# Reading a Three-Helix Binder Against a DUF1871 Family Protein

The target is a DUF1871 family protein from *Niallia taxi*.

Target sequence: MDNQEVNVELVMLLDEWDPFKIGKGNYDTEIADCVYAVHKIDNVEELAAKIQKIYEFSFEETIPMENCLSISAKLLLTKESGSCAL

Starting binder sequence: SLQAVLDKLQELKSDMQEVKSQMKPEDKGKAQEQIDEAQVYINQTEEAIAIEKANPGDGEVAAILEPIKNELRDPARMLQLALFLLYLIAHQ

Predicted starting complex, target first:
Amino acid sequence: MDNQEVNVELVMLLDEWDPFKIGKGNYDTEIADCVYAVHKIDNVEELAAKIQKIYEFSFEETIPMENCLSISAKLLLTKESGSCAL
Amino acid sequence: SLQAVLDKLQELKSDMQEVKSQMKPEDKGKAQEQIDEAQVYINQTEEAIAIEKANPGDGEVAAILEPIKNELRDPARMLQLALFLLYLIAHQ
Repeated sequence: MDNQEVNVELVMLLDEWDPFKIGKGNYDTEIADCVYAVHKIDNVEELAAKIQKIYEFSFEETIPMENCLSISAKLLLTKESGSCAL
Repeated sequence: SLQAVLDKLQELKSDMQEVKSQMKPEDKGKAQEQIDEAQVYINQTEEAIAIEKANPGDGEVAAILEPIKNELRDPARMLQLALFLLYLIAHQ
């Protein structure tokens, strides 16, 4: 899977996530920042903390860390499958 | 808070400067335009923080600064999108 296909899958996962249940298409700027972060962070806990901060900045509401850890693990699994054929 | 806005803008500027360093010369201007825009918002946020600090506990000042904080959050969010688009350009 090439890098653009990985990025598309990351966006789709995040857009489907909808952590505040306000509907798809309301998170474009946060999704962009999260996808950038996925390329910079390889640790599931560190990425989860970053995701929590990104959404908290925009919406002034803290997503529970359990939920951030779940999406972080999915994002990192997707990146790893795309970056290495092994 | 205004400090949270400043911290976010400074982080975005730093990340865009890093992405700019990875770009082809013909593309660096795109990154510099966004970096310059971030700096404008950084300067505005710093001014707002200075006013807040000069007037501690002043409810009228706090009421004036609250909408300014919200107005600064929106461009910070848009710069998140700009950062990712610059990243895509640098790694195309």

Every structure and every effect on binding below is computed from models, not measured, so read each one as a prediction.

## Helix 3 beside Thr29, Glu30 and Asp33

How would Arg77Lys, Gln80Arg and Leu81Tyr, made together on the binder's third helix, change the interaction with the target?

They would weaken it, by prediction, so the starting design stays the best so far. Arg77 begins with a salt bridge to the target's Glu30 and a hydrogen bond to its Ser58; Lys77 keeps only packing against Thr29 and Ser58. Arg80 gains salt bridges to Glu30 and Asp33, and Tyr81 gains a hydrogen bond to Asp28. The contact list grows while the predicted binding declines, so the contacts don't explain the result, and no single change can be blamed.

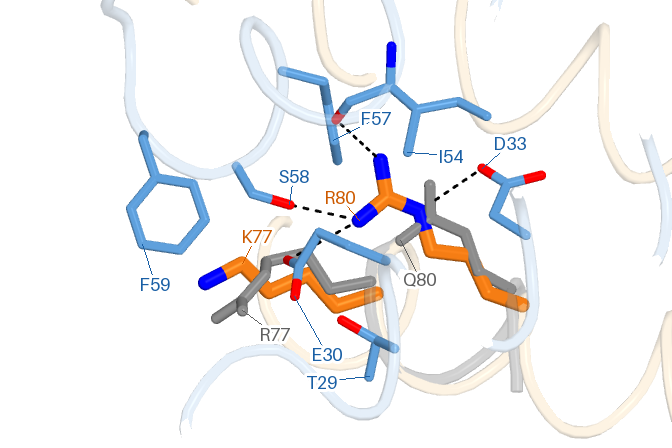
The binder's Arg77Lys and Gln80Arg near the target's Thr29, Glu30, Asp33 and Ser58, with old side chains in gray, new ones in orange and target residues in blue. The close-ups each come from a single predicted structure, whose polar contacts are dashed; the discussion ignores those that don't recur across predictions.

## Helix 1 along Asp33 and Lys40

Does Gln22Glu, on the binder's first helix, help or harm binding?

Neither, really: the prediction is about level, and the change is not carried forward. Gln22 has no lasting contact with the target, and Glu22 comes only loosely near the target's Lys40. The charges are opposite, but without a settled salt bridge the new one probably has little to add.

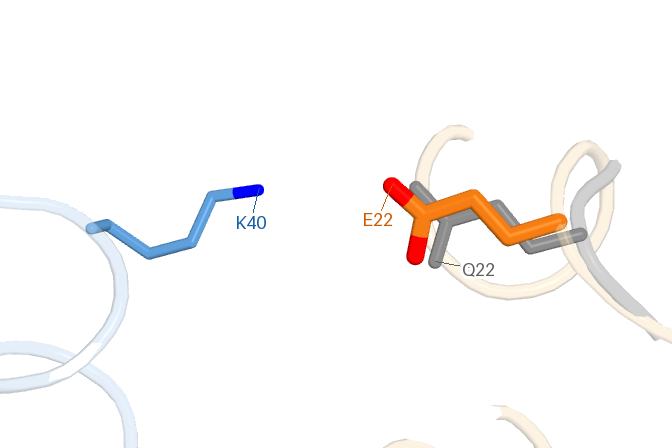
The binder's Gln22Glu and the target's Lys40.

If Lys8Leu were adopted, also on helix 1, would it be worth keeping?

No, predicted binding declines sharply, and Lys8 stays. In the best design so far, Lys8 forms a salt bridge with the target's Asp33 and lies against Phe57, despite having the like-charged Lys50 nearby. The variant's model gives no dependable placement on the target, so its new contacts can't be described. A likely reason is that leucine, being uncharged, cannot pair with Asp33.

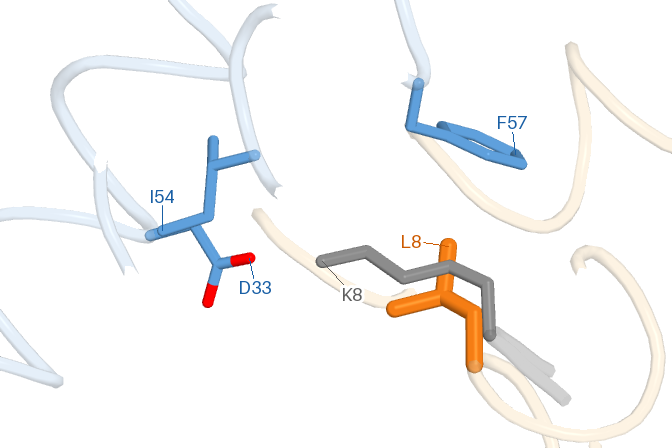
The binder's Lys8Leu with the target's Asp33, Ile54 and Phe57.

## Helix 2

What is the verdict on Tyr41Leu, on the second helix: a help, a hindrance, or neither?

A help, by prediction, and this variant becomes the best design so far. Neither the old tyrosine nor the new leucine has a lasting contact with the target, so the gain cannot be read from the interface. It does show that a residue away from the target can still matter to the prediction.

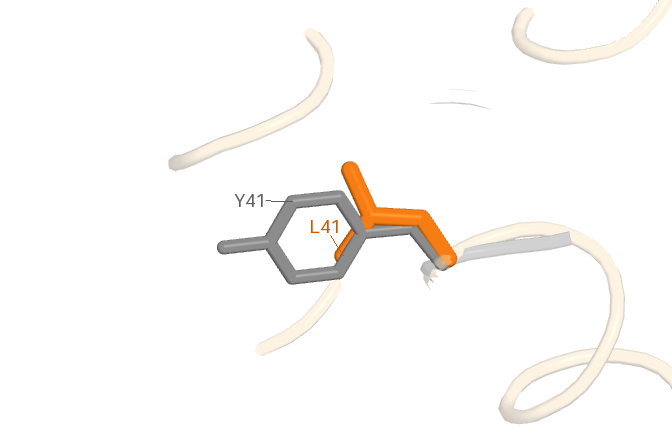
The binder's Tyr41Leu, with no target residue close enough to be drawn.

## Helix 3 facing Asp33 and Tyr36

Does binding rise after Gln80Pro, Leu81Tyr and Leu83Tyr are made together?

No, it is predicted to fall a long way, and all three are set aside. Beforehand, Gln80 hydrogen-bonds to the target's Asp33, Leu81 lightly meets Thr29 and Ala32, and Leu83 rests against Tyr36. Afterwards the model offers no placement firm enough to list contacts. Proline tends to disrupt helices, which may contribute, but the variant doesn't separate its effect from those of the two tyrosines.

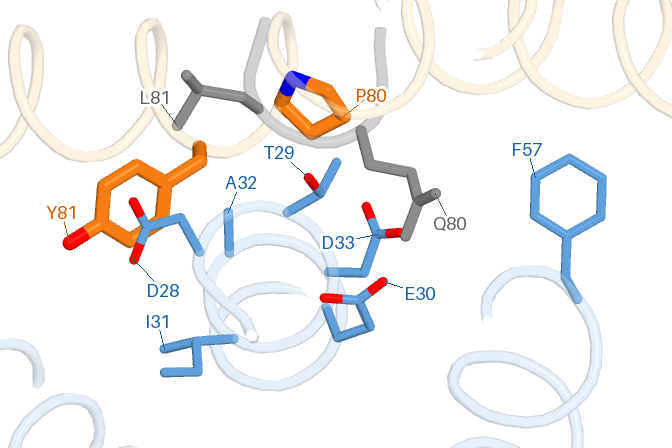
The binder's Gln80Pro and Leu81Tyr near the target's Thr29, Ala32 and Asp33.

How would Leu83Met, alone this time, change the interaction?

It would weaken it, according to the prediction, so Leu83 remains. Both leucine and methionine pack against the target's Tyr36. The one recorded loss is next door, where the binder's Phe84 no longer reaches the target's Asn7. That is a thin basis for an explanation, and the contacts at position 83 itself offer none.

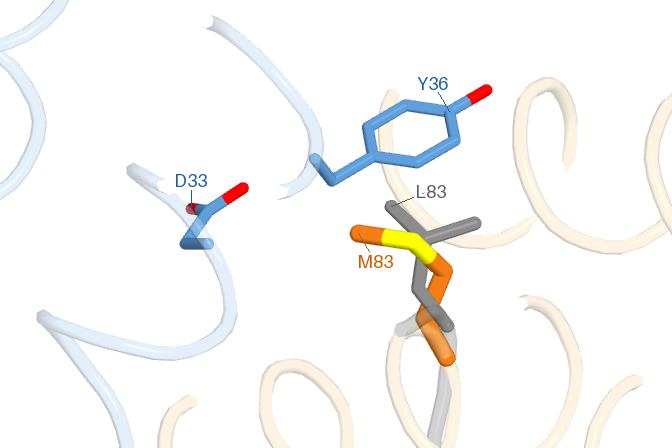
The binder's Leu83Met with the target's Asp33 and Tyr36.

Does Gln80Ala help or harm the binder?

It helps, by prediction, and is carried forward in the new best design so far. Gln80 both hydrogen-bonds to and lies against the target's Asp33; Ala80 keeps the packing and gives up the hydrogen bond. The binder's Val19 also loosens its hold on Tyr36. Binding is predicted to improve despite these losses, perhaps because a small, nonpolar side chain suits this close spot better than a longer polar one.

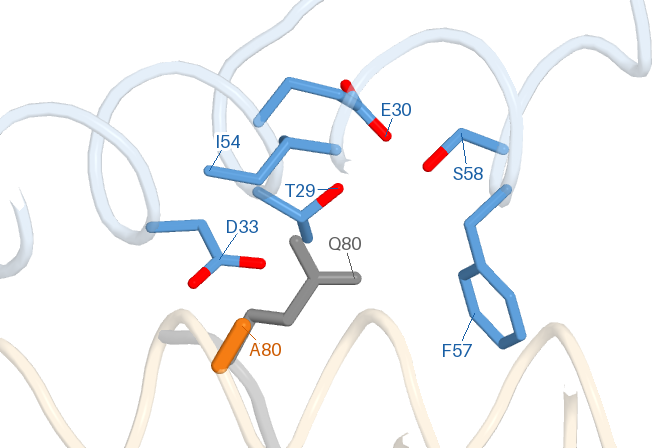
The binder's Gln80Ala near the target's Thr29, Asp33 and Phe57.

## Helices 1 and 3 together

If Val19Thr, Ile68Val and Pro75Ala were adopted together, would they be worth keeping?

Yes, predicted binding improves, and all three enter the best design so far. Position 19, on helix 1, meets the target's Tyr36 only lightly before and after. Positions 68 and 75, on helix 3, have no lasting target contact in either version. The binder's Phe84 does gain packing against Tyr36. Alanine generally suits a helix better than proline, which may be part of the story, but the credit can't be divided among the three.

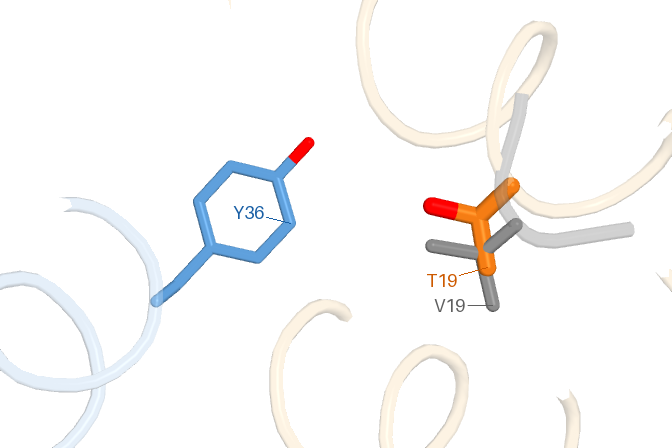
The binder's Val19Thr and the target's Tyr36.

What is the verdict on Lys8Ser, Arg73Pro and Leu81Phe as a set?

A hindrance, and a large one by prediction; the best design so far is unchanged. Lys8 pairs with the target's Asp33, Arg73 pairs with Glu60 and packs against Phe57, and Leu81 packs against Ala32. The variant yields no dependable placement, so its replacement contacts are unknown. Serine and proline both lack the charge needed for those two salt bridges, a plausible cause, though the changes aren't tested separately here.

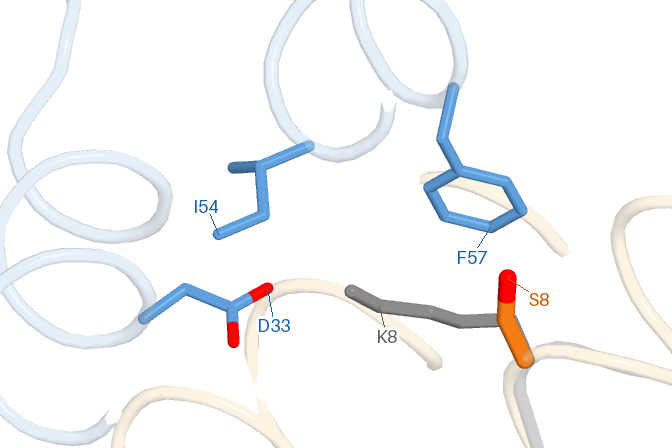
The binder's Lys8Ser, laid onto the earlier design's pose, near the target's Asp33, Ile54 and Phe57.

## Helix 3 from His39 back to Glu60

Does binding rise after Tyr87Trp?

No, it is predicted to stay about flat, and Tyr87 is retained. Tyrosine and tryptophan alike pack against the target's Tyr36 and His39. Both are large and aromatic, which probably lets one stand in for the other here.

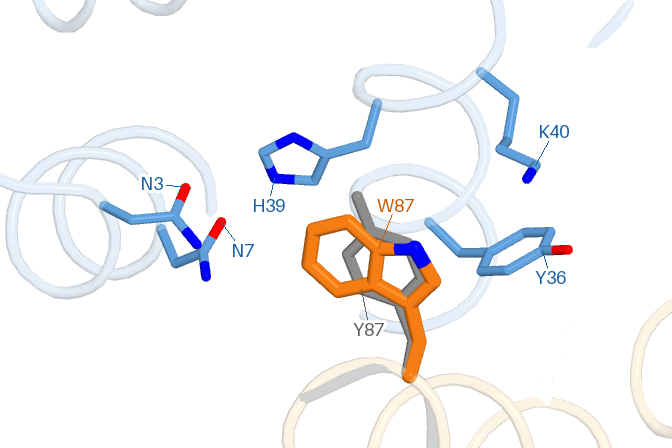
The binder's Tyr87Trp with the target's Tyr36, His39 and Lys40.

How would Arg77Glu change the interaction?

It would weaken it, by prediction, so Arg77 stays. The arginine holds a salt bridge to the target's Glu30 and hydrogen bonds to Thr29 and Ser58. Glu77 keeps the bond to Ser58 but sets a negative charge near Glu30's own. Phe84 also loses its packing against Tyr36. Replacing attraction with repulsion is the likely reason.

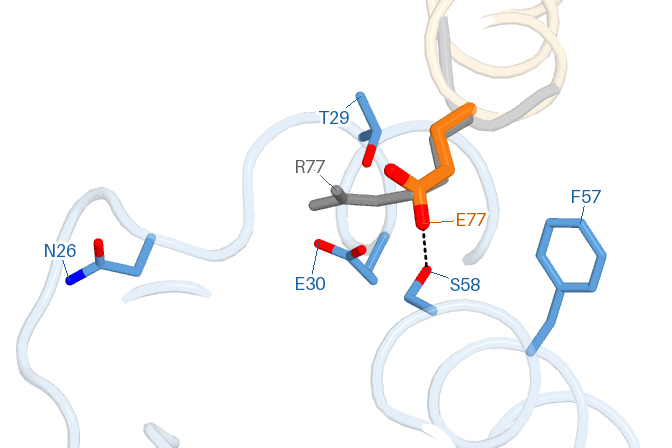
The binder's Arg77Glu near the target's Thr29, Glu30, Phe57 and Ser58.

Does Ala80Ser help or harm?

It harms, by prediction, and Ala80 is kept. The serine gains a hydrogen bond to the target's Asp33 but loses alanine's packing there, while the binder's Leu81 picks up packing against Thr29. As with the earlier glutamine, a hydrogen bond to Asp33 doesn't bring better predicted binding; the polar group may cost more to bury than the bond returns.

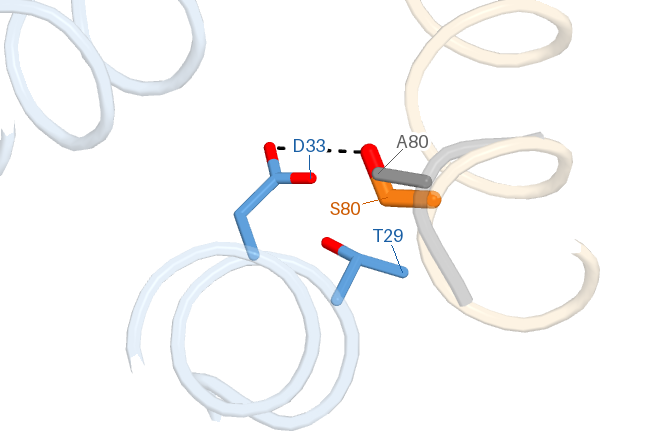
The binder's Ala80Ser with the target's Thr29 and Asp33.

If Arg73Lys were adopted, would it be worth keeping?

Not especially; predicted binding barely changes, and Arg73 remains. Lys73 preserves the salt bridge to the target's Glu60 and the packing against Phe57. It also packs against Ser58 and hydrogen-bonds to the backbone of both Phe57 and Ser58. The shared positive charge probably accounts for the similar result.

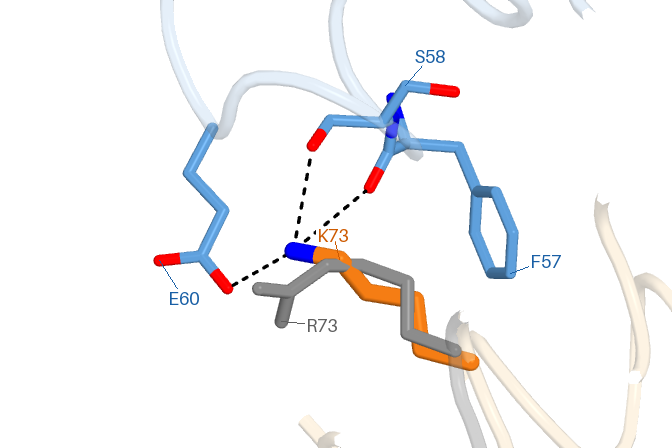
The binder's Arg73Lys near the target's Phe57, Ser58 and Glu60.

What is the verdict on Ala80Ile, Phe84Asn and Leu88Val together?

A hindrance, with a large predicted loss, so none is carried forward. Ile80 spreads its packing across the target's Thr29, Ala32 and Asp33. Asn84 hydrogen-bonds to Ala32's backbone but abandons Phe84's packing against Val35 and Tyr36. Val88 drops leucine's light touch on Gln4 and Asn7. Swapping a large aromatic side chain for a small polar one is a likely contributor, though not an isolated one.

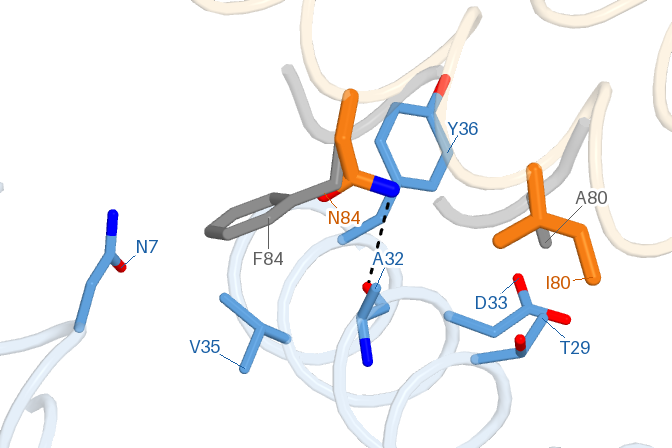
The binder's Ala80Ile and Phe84Asn near the target's Ala32, Asp33, Val35 and Tyr36.

## The charged rim and Phe57

Does binding rise after Glu18Trp, Arg73Val and Arg77His?

No, it is predicted to fall far, and the best design so far stands. Trp18 packs against the target's Tyr36 and Lys40, Val73 still meets Phe57, and His77 still hydrogen-bonds to Ser58. The binder's Asp15 even gains a salt bridge to Lys40. Yet the original salt bridges to Lys40, Glu60 and Glu30 all disappear, which may outweigh the gains.

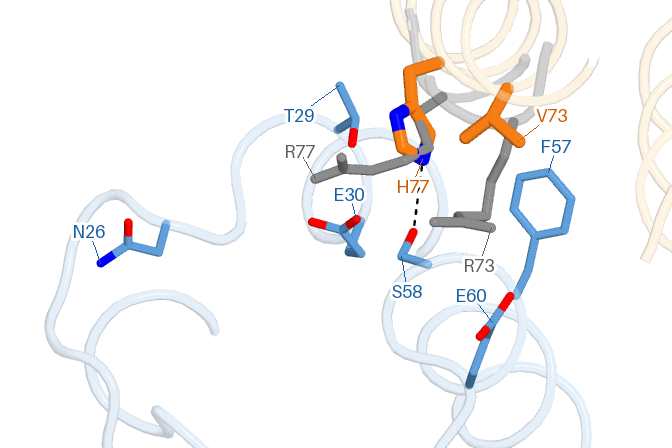
The binder's Arg73Val and Arg77His near the target's Glu30, Phe57, Ser58 and Glu60.

How would Glu18Lys, Arg73Leu and Leu88Ile change the interaction?

They would weaken it, by prediction, and are not kept. Lys18 has no lasting contact, where Glu18 pairs with the target's Lys40. Leu73 retains packing against Phe57 but loses the salt bridge to Glu60. Ile88 still grazes Asn7. The loss of two salt bridges is a reasonable explanation for the group, not for any one member.

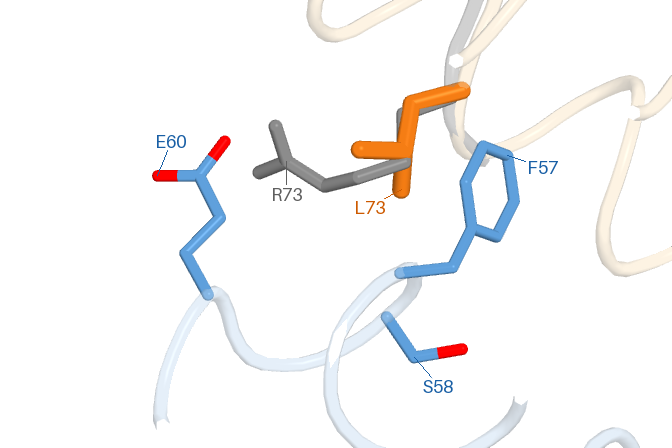
The binder's Arg73Leu near the target's Phe57, Ser58 and Glu60.

Does Ala76Met, on helix 3, help or harm?

It harms, with a large predicted loss, so Ala76 stays. The alanine lies against the target's Phe57; the variant has no dependable placement from which to read new contacts. Methionine is much bulkier, and may not fit where alanine does.

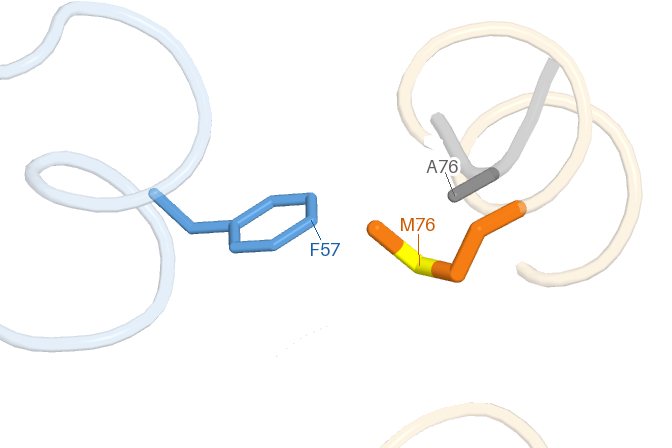
The binder's Ala76Met and the target's Phe57.

The overall best design therefore carries Val19Thr, Tyr41Leu, Ile68Val, Pro75Ala and Gln80Ala, and is predicted to bind far better than the start.

Final binder sequence: SLQAVLDKLQELKSDMQETKSQMKPEDKGKAQEQIDEAQVLINQTEEAIAIEKANPGDGEVAAILEPVKNELRDAARMLALALFLLYLIAHQ

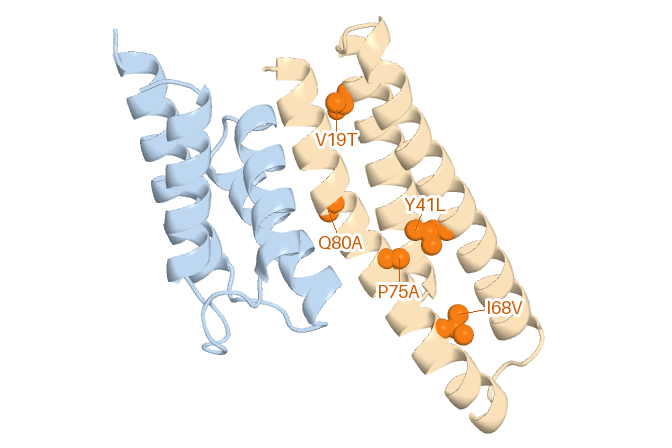
The whole final complex, target in pale blue and binder in pale orange, with the side chains that differ from the start as orange spheres.

## What this target wants from a binder

The predictions favor charges that answer the target's own. On helix 1, keep Lys8 for Asp33; Glu18 seems useful for Lys40, though it is changed only in groups. On helix 3, position 73 wants a positive charge for Glu60, and arginine or lysine serves. Position 77 favors arginine for Glu30, and a negative charge there is best avoided.

Between the charges, size matters. Alanine is favored at 76, against Phe57, and at 80, against Asp33, where added hydrogen bonds bring no predicted advantage. Leucine is preferred to methionine at 83. An aromatic residue suits 87, beside Tyr36 and His39, and probably 84 as well, though that rests on a grouped change. Avoid proline within helix 3, with the caution that it is never introduced alone.

Finally, look beyond the contacts: Tyr41Leu improves the prediction without touching the target, and a longer contact list does not guarantee a better design.